# Reading an Interface Swap by Swap: A Minibinder on a KTSC Domain

The surface this binder covers is largely greasy and aromatic, with charged side chains around it. It belongs to a KTSC domain-containing protein from Sphingobacterium, and the sequence used here may be only one domain of that protein. The binder is an 85-residue minibinder. Every structure and every binding outcome below is computed, not measured in a laboratory.

Target sequence: MMNFNRKFEHTVDGKQILFDVTYDPSTHHFQVLENGQEVGYLLKFDMTQRVWSTEGTVEPALPAEELALLVQKNFGHFV

Starting binder sequence: SEEVEEELIDIIEEMADELEEKGADAIEERLENPEELEKEFENRVSDVLERATELSKEDKKDLFSFMFHLFILLLYRIKKRLRAQ

The predicted pose of the binder on its target:
């Protein structure tokens, strides 16, 4: 089983936030939990519209485009 | 495994570098035809995935889908960077 979970910290407005991100290979979405919360949000890339967006009741700490950069860095090691 | 992931990431970087040399318009054209791009990616990674005999067929399919998605996302980032110059 491939490990599709990554945990990393990033500072937002002077506060360090722990991001716990899980990729779902069947939907291609990233489930994001911040600071150990049990409820988070989805980070999605729409291949047709070519935009990143978030979905859920929890307000993300960063805009979707910034979340996408962090996720790409921590999953693919792209700098 | 980590070795398989590292090899796939290396291939992604090679293919992305090849397209970056051609410029933002070339990348855009390739992104508009993702089926052809996916076949090229599959051809480039097939030997790596075949050597990963410790992975089930389902795991290989998930890994391929994941890595191809990472490749697509990298190309969009490169295109955006090139057009901002």
């Amino acid at each position: 089983m491939m490990n599709f979970n990554r945990k990393f910290e990033h500072t937002v407005d002077g506060k360090q936030i722990l991001f716990d991100v899980t990729y779902d290979p069947s939907t291609h979405h990233f489930q994001v939990l911040e600071n150990g919360q049990e409820v988070g949000y989805l980070l999605k890339f729409d291949m047709t519209q070519r935009v990143w967006s978030t979905e859920g009741t929890v307000e993300p700490a960063l805009p979707a485009e910034e979340l996408a950069l962090l996720v790409q860095k921590n999953f693919g090691h792209f700098v | 495994s980590e070795e398989v992931e590292e090899e796939l990431i290396d291939i992604i970087e090679e293919m992305a570098d090849e397209l970056e040399e051609k410029g933002a318009d070339a990348i855009e054209e390739r992104l508009e035809n993702p089926e052809e791009l996916e076949k090229e990616f599959e051809n480039r990674v097939s030997d790596v995935l075949e050597r990963a005999t410790e992975l089930s067929k389902e795991d290989k399919k998930d890994l391929f889908s994941f890595m191809f998605h990472l490749f697509i996302l990298l190309l969009y980032r490169i295109k955006k960077r090139l057009r901002a110059q």

On the target, strand residues Y23, F30, F45 and W52 supply aromatic surface, and helix residues L69 and F75 add more. The first residues of the chain, M1, M2 and F4, also lie at the site. The charged side chains are R6, R50 and E65. The binder meets this surface mostly with its long helix 4, with support from helices 1 and 2. Each trial makes one swap in the current best design, called the baseline.

## Trial 1: F66N

Binder residue F66 sits in helix 4, where its ring rests against target residues F4, Y23 and F75. The swap puts a short, polar asparagine there.

What F66N does to binding, by prediction, is weaken it severely. The baseline stays as it is. The model settles on no clear placement for N66, so its contacts can't be read. A likely reason is that a polar side chain is a poor partner for three aromatic ones.

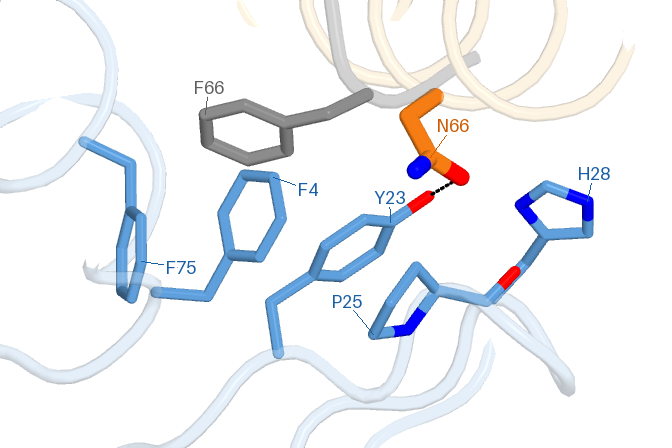
F66N in close-up: the old side chain is gray, the new one orange, and target residues F4, Y23, P25, H28 and F75 are blue. Dashes in these pictures mark polar contacts in a single prediction; only those that persist from model to model count as bonds in the text.

## Trial 2: E28Y

E28, in binder helix 2, forms a salt bridge with target R50. Tyrosine replaces its negative charge with a large, neutral ring.

The E28Y variant is built from the baseline, and toward the target it is predicted to be the weaker binder. The swap is dropped. Y28 has no reliable modelled position. Lost charge and added bulk could each be to blame, and this trial alone can't separate them.

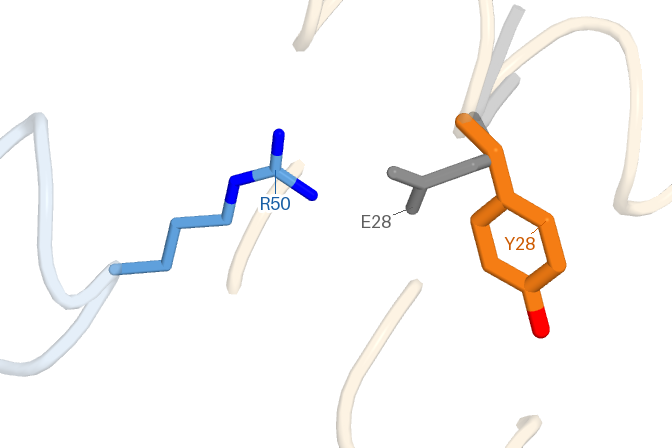
E28Y in close-up, with target residue R50.

## Trial 3: I9V

I9, in binder helix 1, lies against target residues G76 and F78. Valine is slightly smaller and just as greasy.

Following I9V, the complex shows roughly unchanged predicted binding, so the baseline keeps its isoleucine. V9 still meets F78 but no longer G76. The two side chains are probably too alike for the difference to matter much.

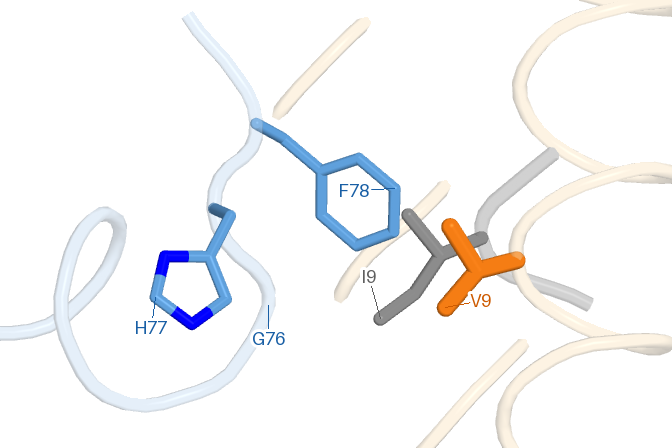
I9V in close-up, with target residues G76, H77 and F78.

## Trial 4: E36P

E36 is in binder helix 3 and has no lasting contact with the target. The swap brings in proline, a residue that often disturbs helices.

Under E36P, the interface is predicted to become neither clearly stronger nor clearly weaker, and the baseline stands. P36 doesn't touch the target either. Elsewhere, the backbone of binder L31 gains a hydrogen bond to target R50, with no visible benefit. The distance of position 36 from the interface probably explains the small effect.

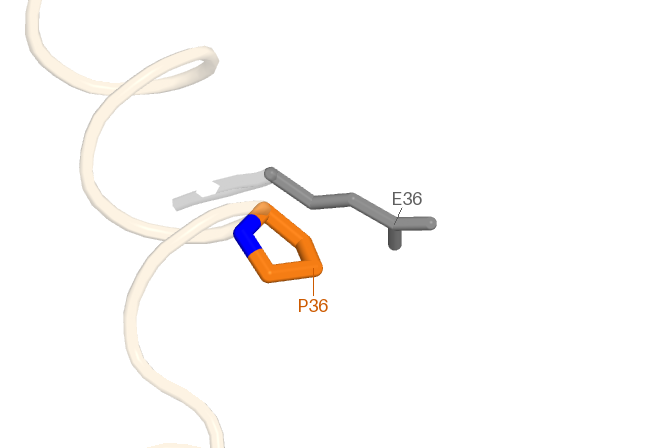
E36P in close-up, with no target residue close enough to be drawn.

## Trial 5: L73S

L73, in binder helix 4, nestles against target F45 and W52, while its backbone hydrogen-bonds to target Q72. Serine is smaller and polar.

If we introduce L73S, what we expect to see is looser binding. The baseline keeps leucine. S73 has no dependable modelled pose, but the loss of greasy surface beside two aromatic residues is a plausible cause.

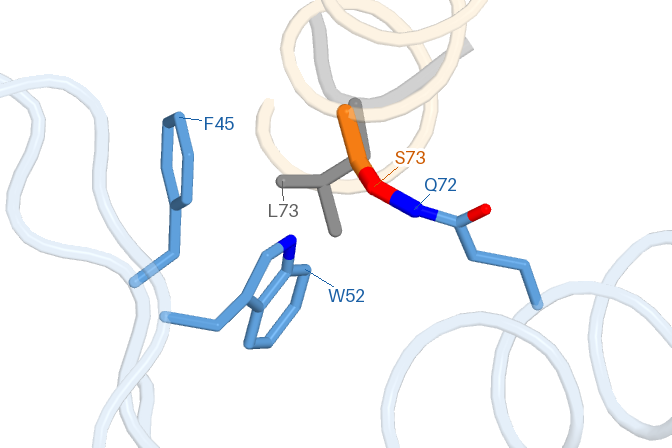
L73S in close-up, with target residues F45, W52 and Q72.

## Trial 6: D62G

D62, in binder helix 4, sits against target F4 and P25. Glycine removes the side chain altogether.

What D62G does to binding is weaken it, according to the prediction, and the swap is not kept. The model gives no firm position for G62. With no side chain, glycine can't replace the contacts aspartate made, and it may also loosen the helix.

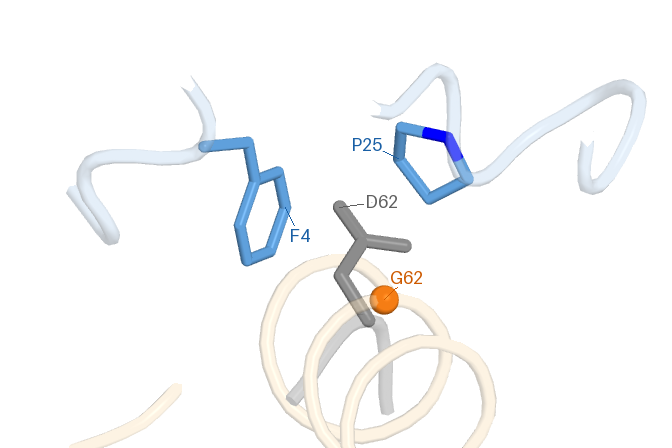
D62G in close-up, with target residues F4 and P25.

## Trial 7: D59M

The side chain of D59, in binder helix 4, hydrogen-bonds to the backbone of target M1. Methionine is greasy and uncharged.

The D59M variant starts from the same baseline. Toward the target, it is the weaker binder by prediction, so aspartate remains. M59 can't be placed with any certainty. The likely cost is the hydrogen bond, which methionine is poorly suited to replace.

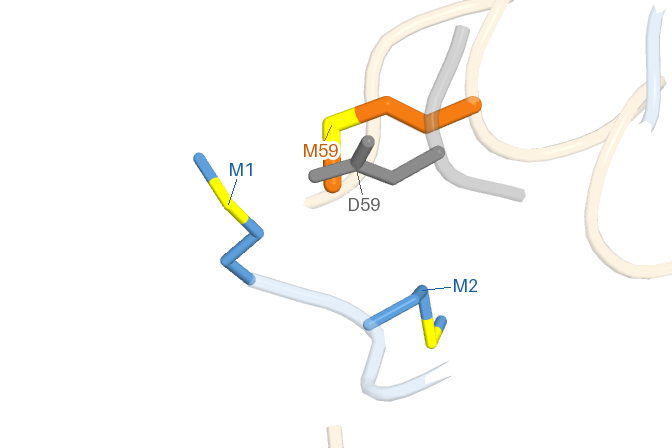
D59M in close-up, with target residues M1 and M2.

## Trial 8: E28H

This swap returns to E28 and its salt bridge with target R50. Histidine is smaller than tyrosine and lacks glutamate's negative charge.

Following E28H, the complex shows about the same predicted binding, and the baseline is unchanged. H28 makes only slight contact with R50, but binder E32 now forms a salt bridge with that arginine. This stand-in may cover the loss. Since losing the charge at 28 is tolerated here, tyrosine's bulk becomes a likelier problem in E28Y.

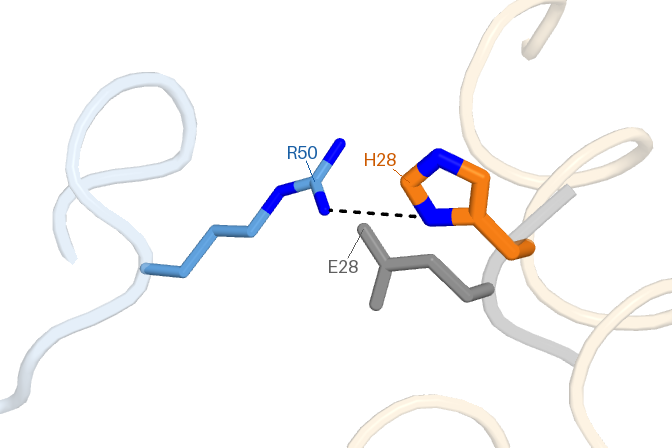
E28H in close-up, with target residue R50.

## Trial 9: K80Y

K80, in binder helix 4, makes light contact with target E65. Tyrosine trades its positive charge for a ring.

Under K80Y, the interface is predicted to become weaker, and lysine stays. Y80 has no trustworthy pose. The loss of a positive charge near the target's negative E65 is one plausible reason.

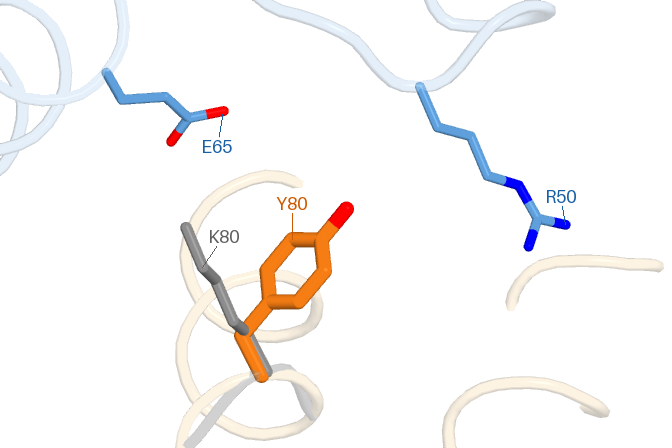
K80Y in close-up, with the variant laid onto the earlier design's pose and target residues R50 and E65 drawn.

## Trial 10: E13Y

E13, in binder helix 1, lies against target F78. Tyrosine offers an aromatic ring in its place.

If we introduce E13Y, what we should see, on the model's account, is looser binding. The baseline keeps glutamate. Y13 isn't clearly placed, and the contacts don't explain the result: a ring beside F78 might have seemed favorable.

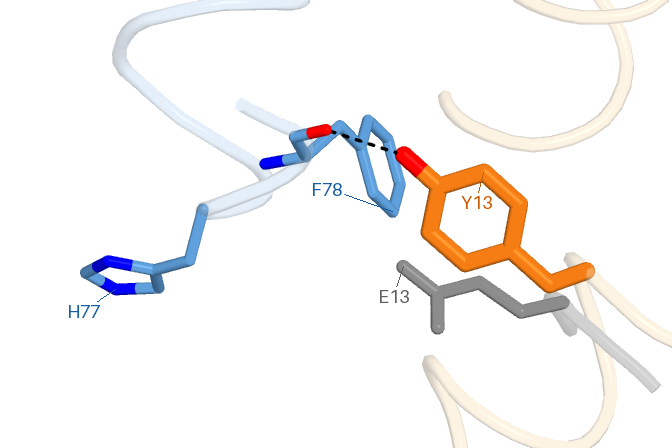
E13Y in close-up, with target residues H77 and F78.

## Trial 11: Y76F

Y76, in binder helix 4, rests on target F45 and R50. Phenylalanine keeps the ring and drops the hydroxyl group.

What Y76F does to binding is strengthen it, the model predicts, and F76 joins the baseline. It keeps both contacts and adds target M47, while binder L73 also reaches target F30. Binder I12, E13 and L74 all lose contact with target F78, so those contacts seem dispensable. A less polar ring probably suits this greasy neighborhood.

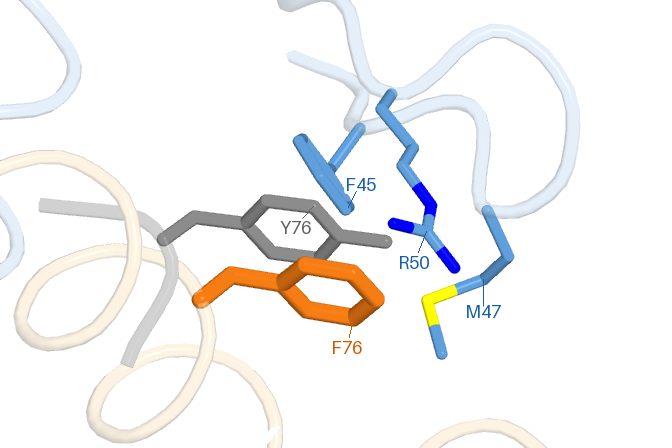
Y76F in close-up, with target residues F45, M47 and R50.

## Trial 12: S65Y

In the new baseline, the side chain of S65 in binder helix 4 hydrogen-bonds to the backbone of target P25. Tyrosine also carries a hydroxyl group, but on a far larger side chain.

The S65Y variant is built from that baseline. Toward the target, it is predicted to be much the weaker binder, and serine stays. Y65 has no settled position. Its size is the likeliest obstacle.

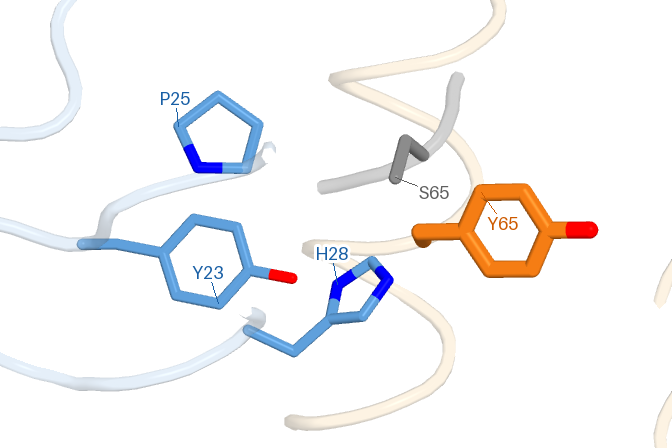
S65Y in close-up, with target residues Y23, P25 and H28.

## Trial 13: L73K

L73 now touches target F30, F45 and W52, and its backbone still hydrogen-bonds to Q72. Lysine is long and positively charged.

Following L73K, the complex shows badly impaired binding in the prediction, and leucine is retained. The model can't place K73 reliably. A charge among three aromatic residues is probably costly, which agrees with the poor result for polar L73S.

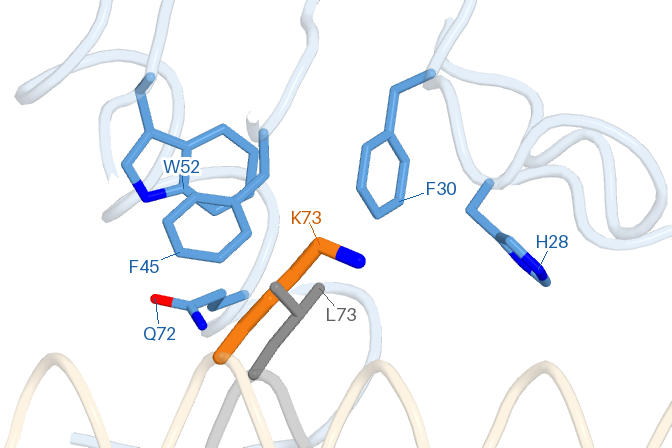
L73K in close-up, with target residues H28, F30, F45, W52 and Q72.

## Trial 14: F66M

F66 still lies against target F4, Y23 and F75. Methionine is also greasy, but flexible and without a ring.

Under F66M, the interface is predicted to become stronger, and M66 enters the baseline. It touches the same three target residues, while binder I9 loses a contact with target H77. The contacts don't show where the gain comes from. Together with F66N, the result suggests that this position needs greasiness more than a ring.

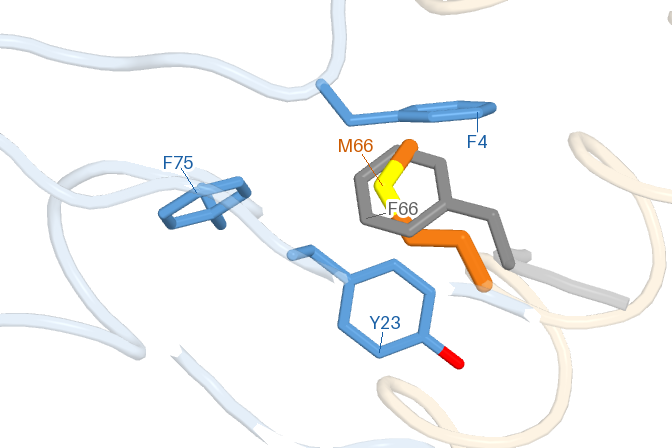
F66M in close-up, with target residues F4, Y23 and F75.

## Trial 15: M67R

M67, in binder helix 4, has no lasting contact with the target. Arginine is long, polar and positively charged.

If we introduce M67R, what we expect to see is tighter binding, so R67 is carried forward. Its side chain hydrogen-bonds to the backbone of target F75. It also lies near target R6, which has the same charge, and binder H69 loses target Y23. The new hydrogen bond may outweigh both drawbacks.

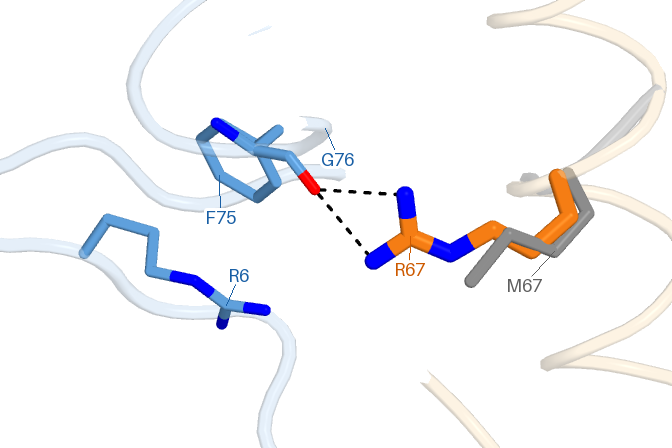
M67R in close-up, with target residues R6, F75 and G76.

## Trial 16: L74R

L74, in binder helix 4, touches target F78 in this baseline. Arginine replaces a greasy side chain with a charged one.

What L74R does to binding is leave it about as it is, by prediction, and leucine stays. R74 gives up F78 for a faint contact with target Q72. Position 74 probably lies where the interface is forgiving.

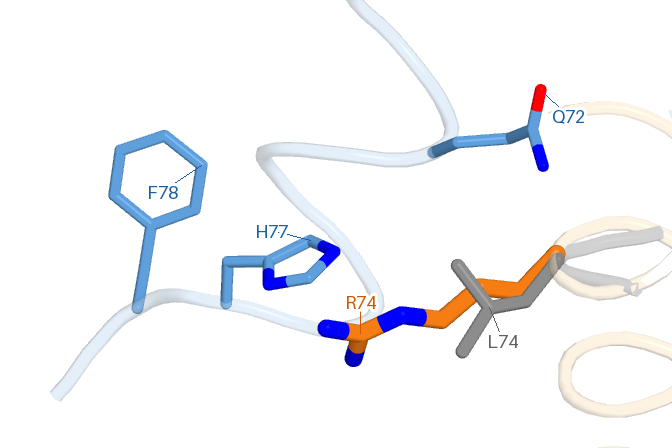
L74R in close-up, with target residues Q72, H77 and F78.

## Trial 17: K79L

K79, in binder helix 4, sits near target R50, and both are positively charged. Leucine is neutral.

The K79L variant is built from the baseline. Toward the target, it is the stronger binder in the model's ranking, and L79 is kept. It only grazes R50, so new contact is an unlikely source of the gain. Relief from the repulsion between like charges is a better candidate.

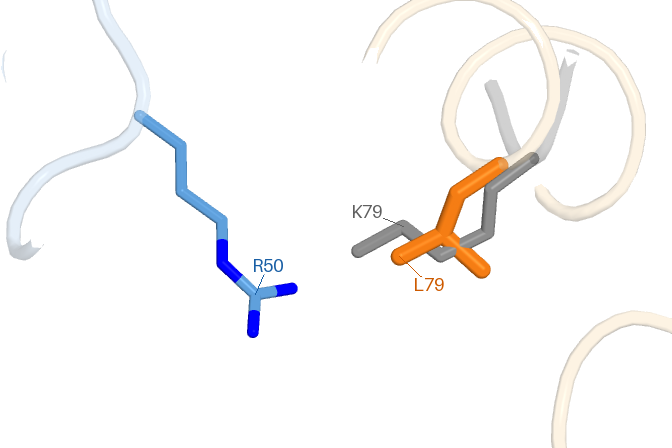
K79L in close-up, with target residue R50.

## Trial 18: L74R

The same swap is now made beside L79. In this baseline, L74 makes only faint contact with target Q72.

Following L74R, the complex again shows nearly unchanged predicted binding, and the baseline keeps leucine. This time R74 rests on target F78, while binder L70 loses target F30. Contact with F78 comes and goes at this position with little predicted effect.

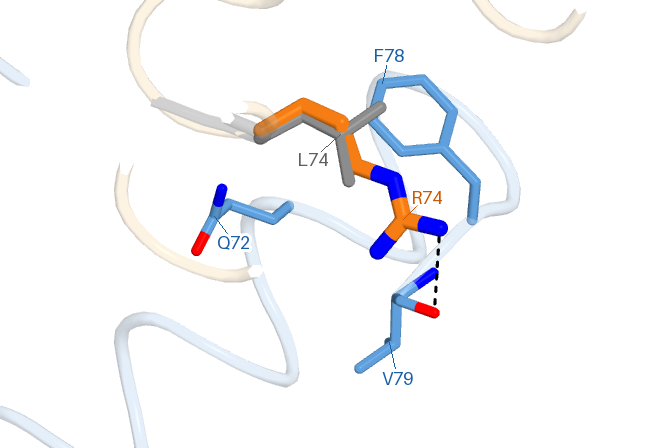
L74R on the newer baseline in close-up, with target residues Q72, F78 and V79.

## Trial 19: L70R

L70, in binder helix 4, packs against target F30 and F75. Arginine brings length and a positive charge.

Under L70R, the interface is predicted to become far weaker, and leucine remains. R70 keeps F75, loses F30 and meets target H77. Elsewhere, binder E5 loses its salt bridge with target R6, and I9 loses G76. S65 regains its hydrogen bond to the backbone of P25, which doesn't rescue the design. A charged side chain is probably a poor fit between these aromatic residues.

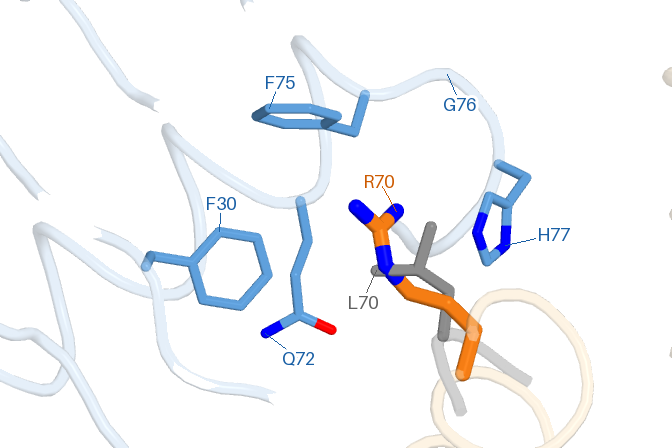
L70R in close-up, with target residues F30, Q72, F75, G76 and H77.

## The best design

The best design carries Y76F, F66M, M67R and K79L, and is predicted to bind far more strongly than the starting one.

Final binder sequence: SEEVEEELIDIIEEMADELEEKGADAIEERLENPEELEKEFENRVSDVLERATELSKEDKKDLFSMRFHLFILLLFRILKRLRAQ

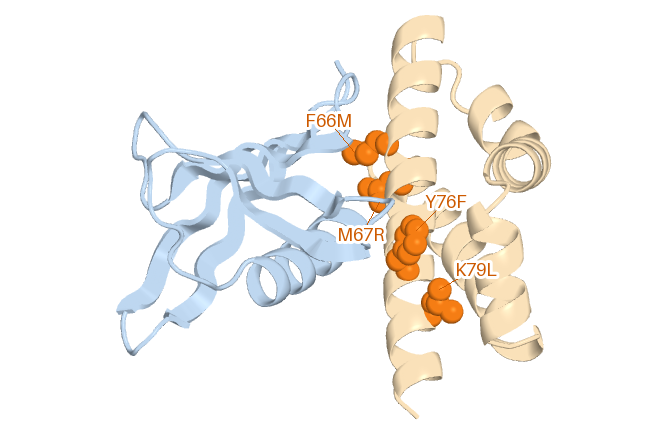
The whole final complex, with the target pale blue, the binder pale orange, and the side chains that differ from the start shown as orange spheres.

## What this target wants from a binder

The predictions favor a greasy stripe along binder helix 4. Positions 70 and 73 want leucine: arginine at 70 and serine or lysine at 73 all score worse. Position 66 accepts phenylalanine, does better with methionine, and suffers badly with asparagine. Position 76 favors a plain aromatic ring against target F45, M47 and R50.

Around that stripe, polar groups need a specific partner. Arginine at 67 is favored, probably for its hydrogen bond to the backbone of F75. D59 and D62 are worth keeping near the start of the target chain, and position 65 should stay small. Lysine at 80 suits target E65, and the final model shows a salt bridge there. R77 makes one with E65 too, though no trial tests it.

Near target R50, the predictions favor avoiding another positive charge, as K79L suggests. A negative charge at 28 pairs well with R50, but histidine is tolerated there and tyrosine is not. Tyrosine at 13 is also best avoided, for reasons the contacts leave open. Positions 9, 36 and 74 look forgiving to the swaps tried, so they offer less to gain than the center of helix 4.